Biochemist: One isoleucine on a helix of our target, a phage tail assembly protein, sits surrounded by side chains from a 77-residue minibinder.

The target sequence is: MAKLPDYLKFNHETGHCDITLSRPLKIAGVDVSVLRMREPTVADQEIASDMGGSDAAREIQTFANLCEQAPDDIRRLPLKDYKRLQSAYISFLD

The starting binder is: NNFFYFFSFGFRVFMFVYLFERYRRRGGDEGLEELLEEVVESMSDEELEEMKEEIAEYYDDEDLMEFLERLVEEKNA

A model of the two together, with the target as the first chain:
């Protein structure tokens, strides 16, 4: 069985994935080291498909919604941590 | 309706590589193969050529390249 990256922790009962960031992100004055992504649904894809803007903007908004964060906070992630969100999303598809 | 088409090209390449790693580690997987096929189906011929170039440049993985080329051939059959 393929092993998930160390920074992803899935909870099968709640359907969330906890994503450990490589370094804390300051959100509303608080250091956040873990983002929690809920399982994407068809409705989430439909909402993203209906958005205007660039592919990148839609993707950022999708992750913001799934993690219940502001898009601007997602935009402030280091690229390596943004890729951790991408990995979490992909892992839900498996 | 292929739901991968609204994702950026770069993310779709990353998806393909990530899913292939899981596919390979499992020794094959029908569900993962279907996802991999859907990623290829979401791409134009120009995007598929660009993906091959990126894989050759950044990943240097003969198994990945061979698998991608097989799926592209099947798409065009």
């Amino acid at each position: 069985m393929a092993k998930l990256p160390d920074y992803l922790k899935f909870n099968h009962e709640t359907g969330h994935c906890d994503i450990t960031l490589s370094r804390p992100l300051k959100i509303a004055g608080v250091d956040v080291s873990v983002l929690r992504m809920r399982e994407p649904t068809v409705a989430d894809q439909e909402i993203a498909s209906d958005m205007g803007g660039s592919d990148a903007a839609r993707e950022i908004q999708t992750f913001a919604n799934l993690c219940e964060q502001a898009p601007d906070d997602i935009r402030r992630l280091p690229l390596k941590d943004y890729k951790r969100l991408q990995s979490a999303y992909i892992s839900f598809l498996d | 309706n292929n739901f991968f088409y609204f994702f950026s090209f770069g993310f779709r390449v990353f998806m393909f590589v990530y899913l292939f790693e899981r596919y390979r580690r499992r020794g094959g997987d029908e569900g993962l193969e279907e996802l991999l096929e859907e990623v290829v189906e979401s791409m134009s011929d120009e995007e598929l050529e660009e993906m091959k170039e990126e894989i050759a440049e950044y990943y240097d993985d003969e198994d990945l390249m061979e698998f991608l080329e097989r799926l592209v051939e099947e798409k065009n059959a």

Structural biologist: The structures and binding effects here are all computed, and none has been tested experimentally. Every change is in the binder, and each mutant is compared with the baseline, the best design so far.

Biochemist: Suppose we change tyrosine 18 to threonine. The tyrosine touches target Ser87 and Ile90 and hydrogen-bonds to Ser91. What happens to binding?

Structural biologist: Predicted binding increases, and this becomes the baseline. Thr18 still touches target Ile90, while binder Arg22 takes over the bond to Ser91 and binder Met15 reaches target Leu93. The smaller side chain may let the first helix settle more comfortably.

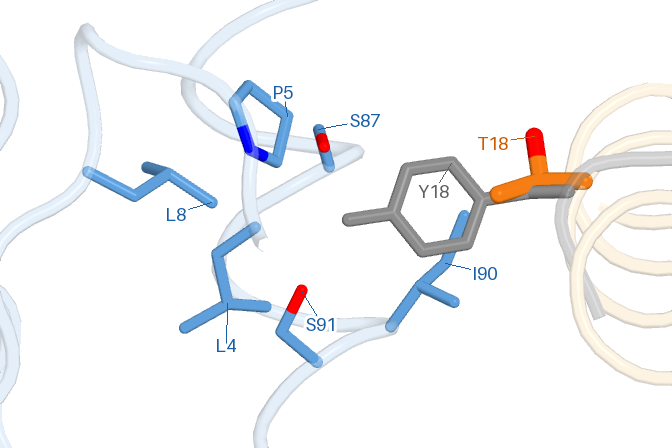
Tyrosine 18 (gray) to threonine (orange), with target residues in blue, including Ser87, Ile90 and Ser91. The close-ups each come from a single predicted structure, whose polar contacts are dashed; the text goes by what most predictions agree on, which may be fewer bonds.

Biochemist: In the binder's opening loop, Phe6 lies against target Gln45, Ala48 and Ser49, with a backbone hydrogen bond to Arg58. Does phenylalanine 6 to tyrosine tighten or loosen the complex?

Structural biologist: It loosens the modelled complex. Tyr6 only grazes target Gln45, and binder Met15 loses Leu93. The added hydroxyl may not fit where the plain ring sits.

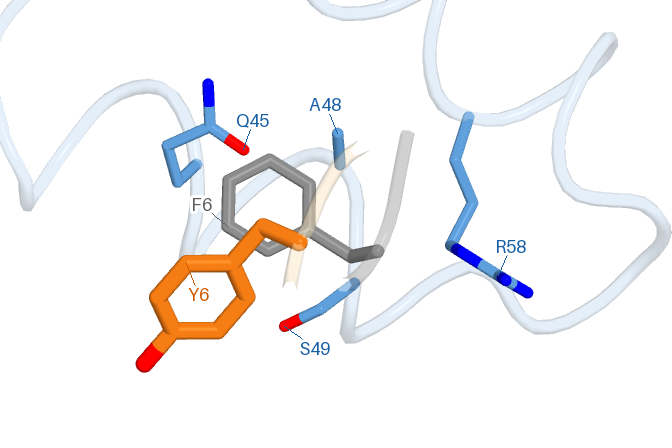
Phenylalanine 6 to tyrosine, near target Gln45, Ala48, Ser49 and Arg58.

Biochemist: What happens with phenylalanine 9 to tyrosine, at a first-helix position with no lasting target contact?

Structural biologist: Predicted binding stays about level, so the baseline keeps phenylalanine. Tyrosine doesn't engage the target either, which probably explains the indifference.

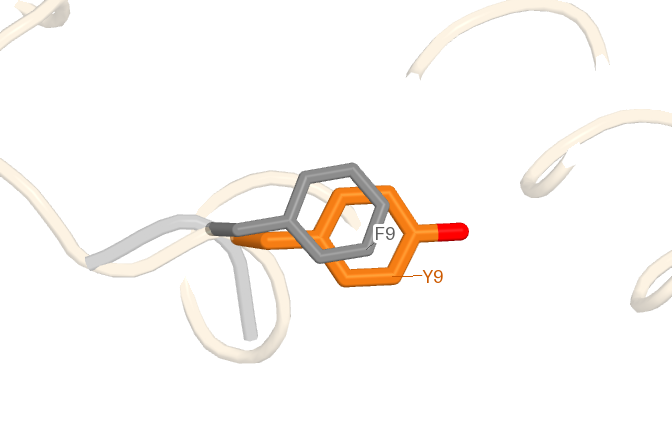
Phenylalanine 9 to tyrosine, with no target residue close enough to draw.

Biochemist: Take phenylalanine 7 to tyrosine with serine 8 to lysine. In that loop, the ring rests on target Glu59 and Tyr89, and the serine hydrogen-bonds to Glu59. How does binding respond?

Structural biologist: Predicted binding decreases sharply, and the binder has no reliable placement. Lysine near a glutamate sounds attractive, but opposite charges still need suitable geometry. Either change could be responsible.

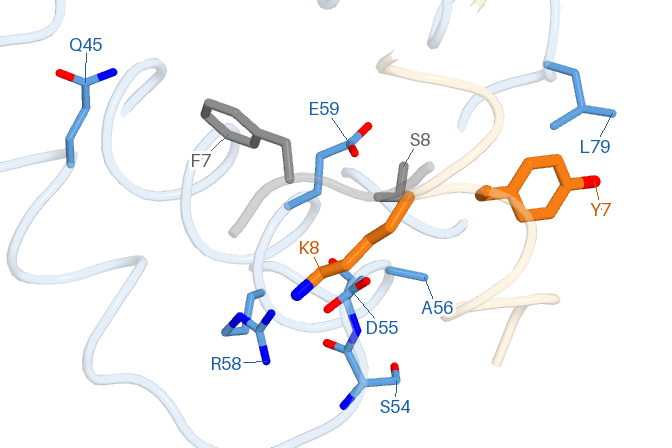
Phenylalanine 7 to tyrosine and serine 8 to lysine, overlaid on the earlier pose near target Asp55, Arg58 and Glu59.

Biochemist: Now phenylalanine 3 to glutamate, serine 8 to aspartate, methionine 15 to histidine and arginine 26 to histidine. On the target, Phe3 touches Gln45, Ser8 bonds to Glu59, Met15 covers Ile90 and Leu93, and Arg26 forms a salt bridge with Asp94. Tighter or looser?

Structural biologist: Much looser in the model, with no trustworthy arrangement. Aspartate could repel target Glu59, and the histidines could weaken nonpolar packing and charge pairing, but I can't separate those effects.

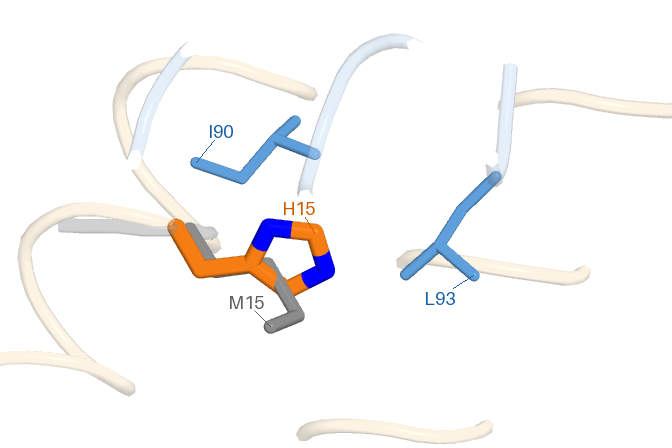
Methionine 15 to histidine, overlaid on the earlier pose beside target Ile90 and Leu93.

Biochemist: What about serine 8 to threonine with phenylalanine 14 to tyrosine? The serine bonds to target Glu59, and the ring, on the first helix, meets Gln86 and Ile90.

Structural biologist: Binding is expected to go up, and both changes enter the baseline. Thr8 keeps that bond, adds a backbone hydrogen bond to Glu59 and nestles against target Asp55, Ala56 and Glu59. Tyr14 keeps the same partners. Threonine's extra methyl plausibly improves packing, though neither change is tested alone.

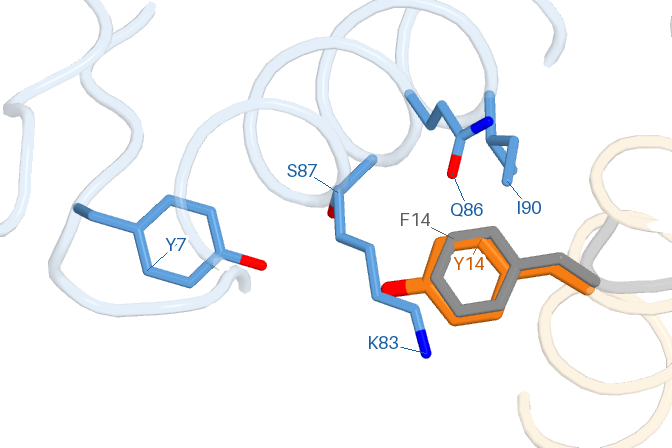
Phenylalanine 14 to tyrosine, near target Lys83, Gln86, Ser87 and Ile90.

Biochemist: Say we introduce tyrosine 5 to threonine, at a loop position without a consistent target partner. What does binding do?

Structural biologist: It stays roughly put in the prediction, and the change isn't kept. Thr5 finds no partner either. Binder Phe3 loses a backbone hydrogen bond to target Gln45, apparently at little cost.

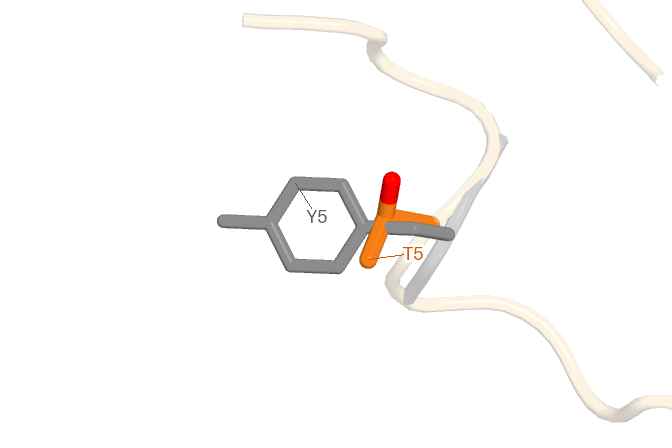
Tyrosine 5 to threonine, with no target residue within drawing range.

Biochemist: Binder Tyr14 touches target Gln86 and Ile90, and binder Leu19 also meets Ile90. Does tyrosine 14 to histidine with leucine 19 to asparagine tighten or loosen things?

Structural biologist: It loosens the computed complex greatly, leaving no dependable pose. Both replacements are more polar, so together they may strip the nonpolar cover from target Ile90.

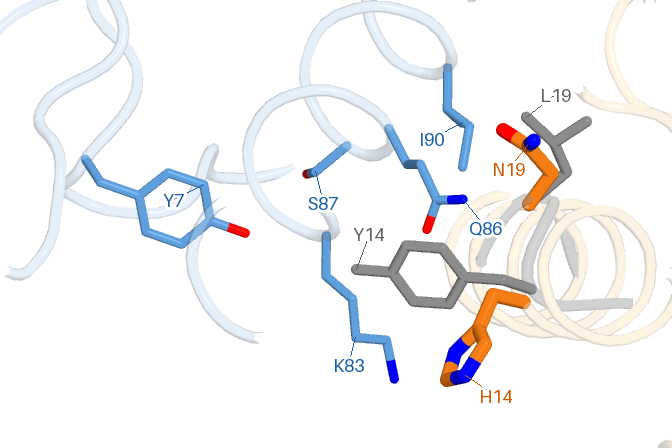
Tyrosine 14 to histidine and leucine 19 to asparagine, overlaid on the earlier pose near target Gln86 and Ile90.

Biochemist: What happens in the phenylalanine 11 to isoleucine mutant? That ring projects from the first helix among target Glu59, Phe63, Gln86, Tyr89 and Ile90.

Structural biologist: Predicted binding goes down steeply, and the binder's position becomes uncertain. Isoleucine is hydrophobic too, so this pocket between target helices seems to need the reach and flat face of a ring.

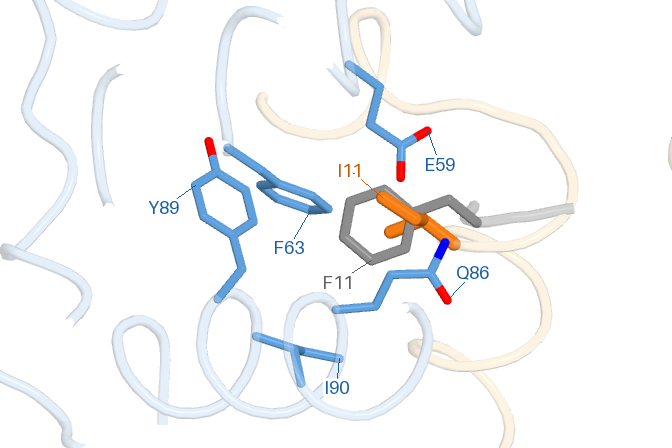
Phenylalanine 11 to isoleucine, among target Glu59, Phe63, Gln86, Tyr89 and Ile90.

Biochemist: And phenylalanine 11 to proline in that same pocket, along with phenylalanine 6 to leucine? In this baseline, Phe6 touches target Ser49.

Structural biologist: Modelled binding decreases drastically, again without a credible placement. Proline removes the aromatic ring and can distort a helix. That could suffice, although the leucine's share is unknown.

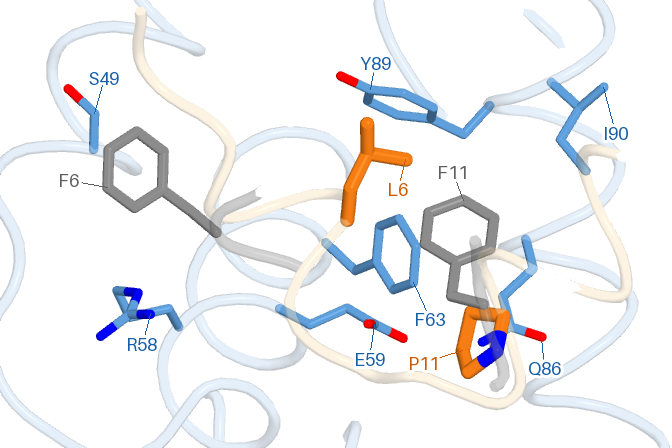
Phenylalanine 11 to proline and phenylalanine 6 to leucine, overlaid on the earlier pose near target Ser49, Phe63 and Tyr89.

Biochemist: Binder Arg22 hydrogen-bonds to target Ser91 and pairs with Asp94, which Leu32 touches from the binder's second helix. Which way does arginine 22 to glutamine with leucine 32 to methionine move the complex?

Structural biologist: It loosens it in the model. Gln22 only brushes target Lys3 and Asp94, while Met32 retains its contact and binder Tyr14 gains a hydrogen bond to target Ser87. I suspect the lost salt bridge, but methionine may contribute.

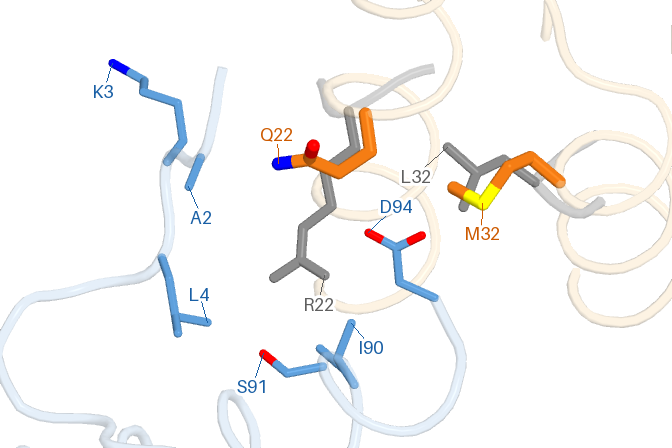
Arginine 22 to glutamine and leucine 32 to methionine, near target Lys3, Ser91 and Asp94.

Biochemist: What happens with only arginine 22 to tyrosine, starting from those same bonds to target Ser91 and Asp94?

Structural biologist: Binding is predicted to fall a long way. Tyr22 leans on target Ala2 and Asp94 but makes neither bond. Binder Phe7 and Thr8 also lose packing against target Thr62 and Glu59, respectively. A long, positive side chain appears to suit the target's acidic end.

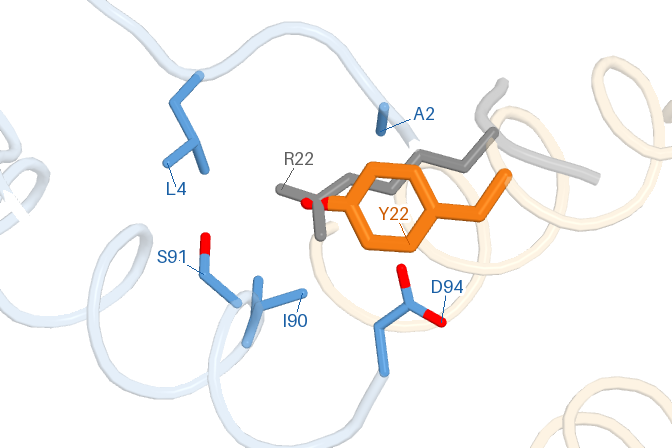
Arginine 22 to tyrosine, beside target Ala2, Ser91 and Asp94.

Biochemist: Suppose we change methionine 51 to alanine, in the third helix, where it has no regular contact with the target?

Structural biologist: Computed binding stays about the same, and the baseline stands. Alanine makes no persistent contact either, so the interface probably feels little difference.

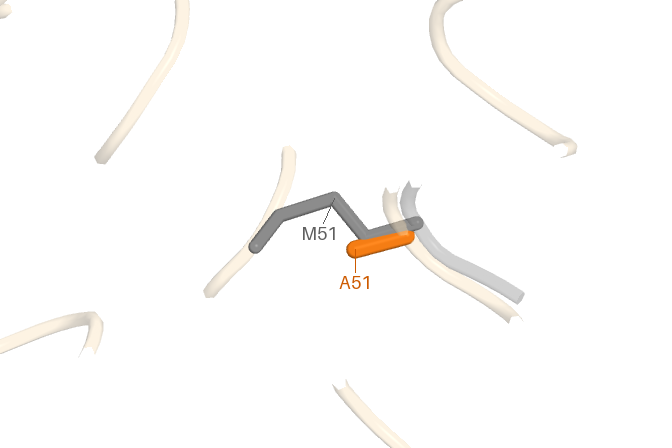
Methionine 51 to alanine, with no target residue near enough to show.

Biochemist: Consider phenylalanine 6 to valine, leucine 35 to isoleucine, tyrosine 58 to glutamate and leucine 64 to methionine. Phe6 touches target Ser49, Leu35 on the second helix meets target Leu93, and the others lack stable contacts. Tighter or looser?

Structural biologist: The modelled complex tightens, and all four join the baseline. Val6 fits against target Ala48 and Ser49, Ile35 keeps Leu93, and binder Glu58 and Met64 stay off the interface. Binder Phe3 gains target Glu46 but loses its backbone bond to Gln45. Compact valine may seat the loop better, but the credit belongs to the set.

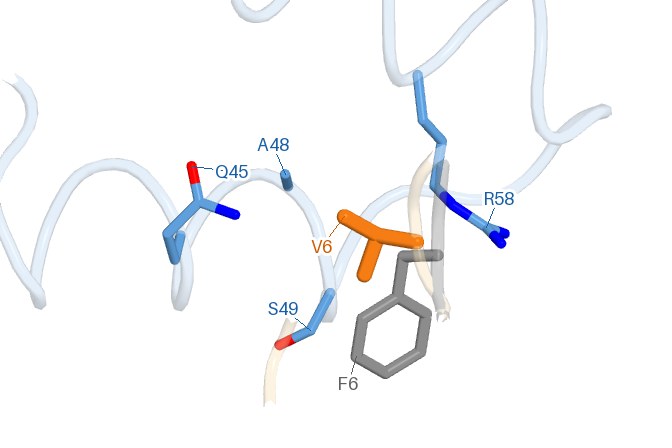
Phenylalanine 6 to valine, near target Gln45, Ala48, Ser49 and Arg58.

Biochemist: What happens with tyrosine 5 to threonine plus isoleucine 35 to glycine? Tyr5 now skims target Asp55 and Arg58, and Ile35 rests on Leu93.

Structural biologist: Expected binding drops heavily. Thr5 skims the same residues, but Gly35 loses hold of the target. Since the threonine change alone is about neutral on an earlier baseline, glycine is the likelier cause, removing packing and perhaps destabilizing the helix.

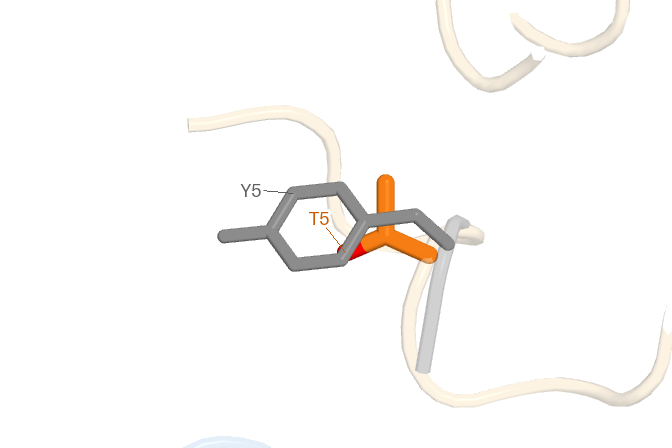
Tyrosine 5 to threonine, with no target residue close enough to appear.

Biochemist: If we change leucine 32 to threonine, where the leucine lies against target Asp94, what does binding do?

Structural biologist: It decreases in the prediction. Thr32 has no sustained contact, and binder Met15 loses target Leu93. New hydrogen bonds, from binder Tyr14 to target Ser87 and from binder Arg22 to the Leu93 backbone, don't compensate. Threonine is probably too short.

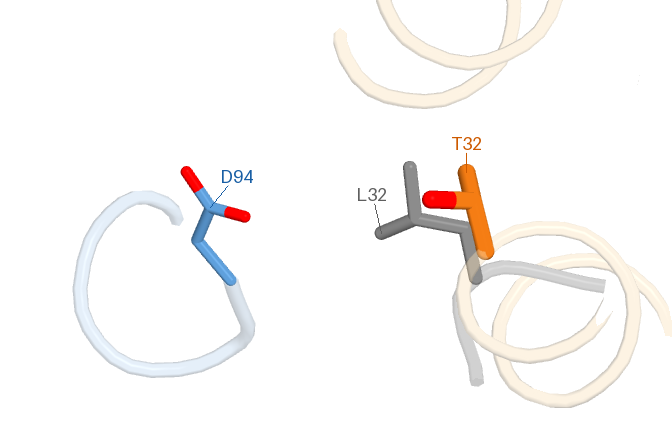
Leucine 32 to threonine, beside target Asp94.

Biochemist: Does leucine 32 to tyrosine with isoleucine 35 to valine tighten or loosen the complex? The originals touch target Asp94 and Leu93, respectively.

Structural biologist: It loosens the predicted complex a great deal. Tyr32 touches and hydrogen-bonds to Asp94, but Val35 hardly reaches Leu93. Thinner nonpolar packing, the bulkier ring or both may outweigh the new bond.

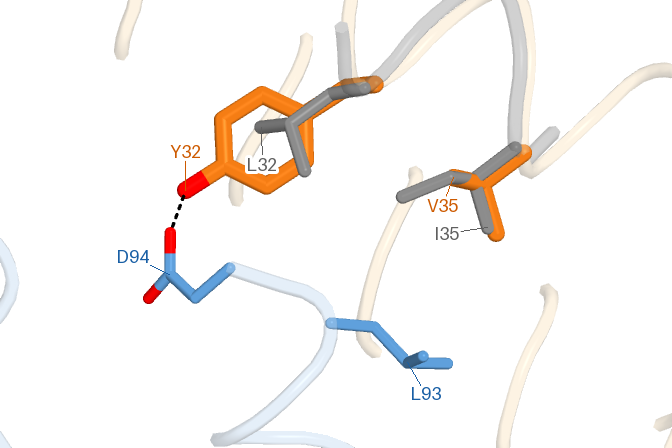
Leucine 32 to tyrosine and isoleucine 35 to valine, beside target Leu93 and Asp94.

Biochemist: What about phenylalanine 3 to tyrosine with threonine 8 to tyrosine? Phe3 lies along target Gln45, Glu46 and Ser49, while Thr8 touches Asp55 and Ala56 and bonds to Glu59.

Structural biologist: Computed binding goes down sharply. Tyr3 loses Ser49, Tyr8 retains only the backbone bond to Glu59, and binder Phe7 loses target Thr62. A ring may be too large for position 8, though this pair doesn't isolate that.

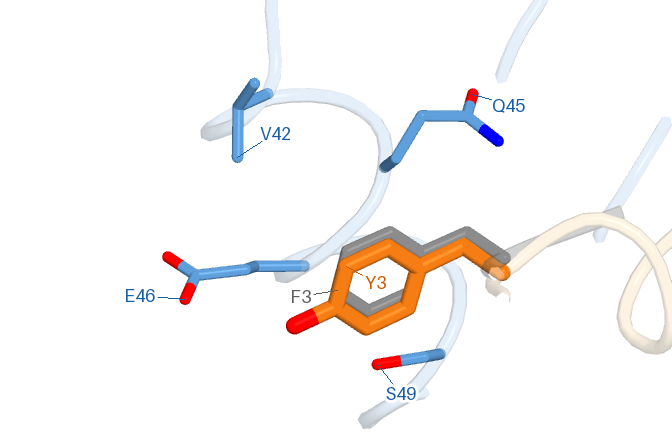
Phenylalanine 3 to tyrosine, near target Val42, Gln45, Glu46 and Ser49.

Biochemist: Take tyrosine 5 to asparagine, tyrosine 14 to tryptophan, leucine 19 to valine and arginine 25 to serine. On the target, Tyr5 grazes Asp55 and Arg58, Tyr14 meets Lys83, Gln86 and Ile90, Leu19 touches Ile90, and Arg25 brushes Ala2. What happens to binding?

Structural biologist: Predicted binding decreases. Trp14 adds target Ser87, but Val19 scarcely reaches Ile90, and Asn5 and Ser25 remain peripheral. Poorer coverage of Ile90 is one possible cause among these changes.

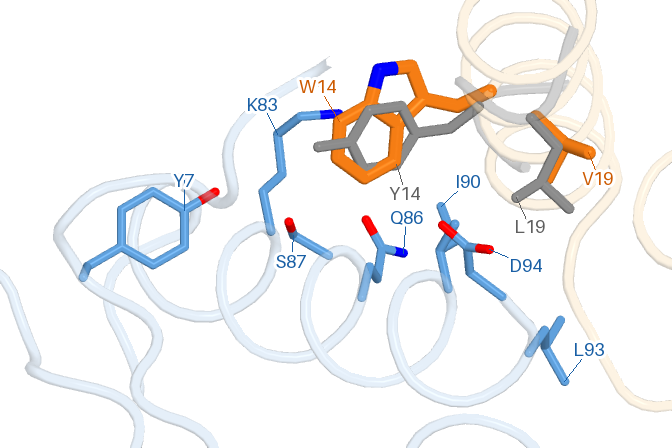
Tyrosine 14 to tryptophan and leucine 19 to valine, near target Lys83, Gln86, Ser87 and Ile90.

Biochemist: Which design comes out best overall?

Structural biologist: The one combining phenylalanine 6 to valine, serine 8 to threonine, phenylalanine 14 to tyrosine, tyrosine 18 to threonine, leucine 35 to isoleucine, tyrosine 58 to glutamate and leucine 64 to methionine. It is predicted to bind far better than the start, with a confidently modelled interface.

Its sequence is: NNFFYVFTFGFRVYMFVTLFERYRRRGGDEGLEEILEEVVESMSDEELEEMKEEIAEEYDDEDMMEFLERLVEEKNA

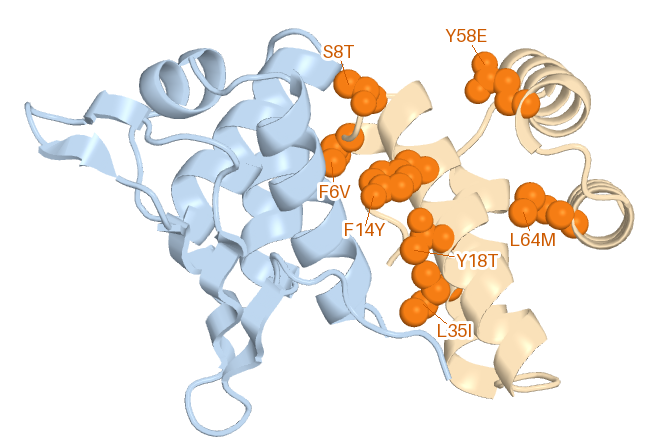
The whole final complex, with the target pale blue, the binder pale orange and side chains that differ from the start as orange spheres.

Biochemist: So what does this target want from a binder?

Structural biologist: The predictions favor phenylalanine at binder position 11, against target Phe63 and Tyr89, with binder Tyr14, Met15, a small Thr18 and Leu19 surrounding target Ile90. In the binder's loop, they favor Phe3, Phe7, a compact Val6 and a Thr8 that bonds to target Glu59, though those preferences come from combined changes. At the target's end, they favor binder Arg22 and Arg26 pairing with Asp94, and nonpolar side chains at binder positions 32 and 35 long enough to reach Asp94 and Leu93.

They argue against removing the ring at 11 or the charge at 22, putting tyrosine at 6, or shortening 32. More tentatively, they discourage bulky or charged residues at 8, and smaller or more polar ones at 19 and 35.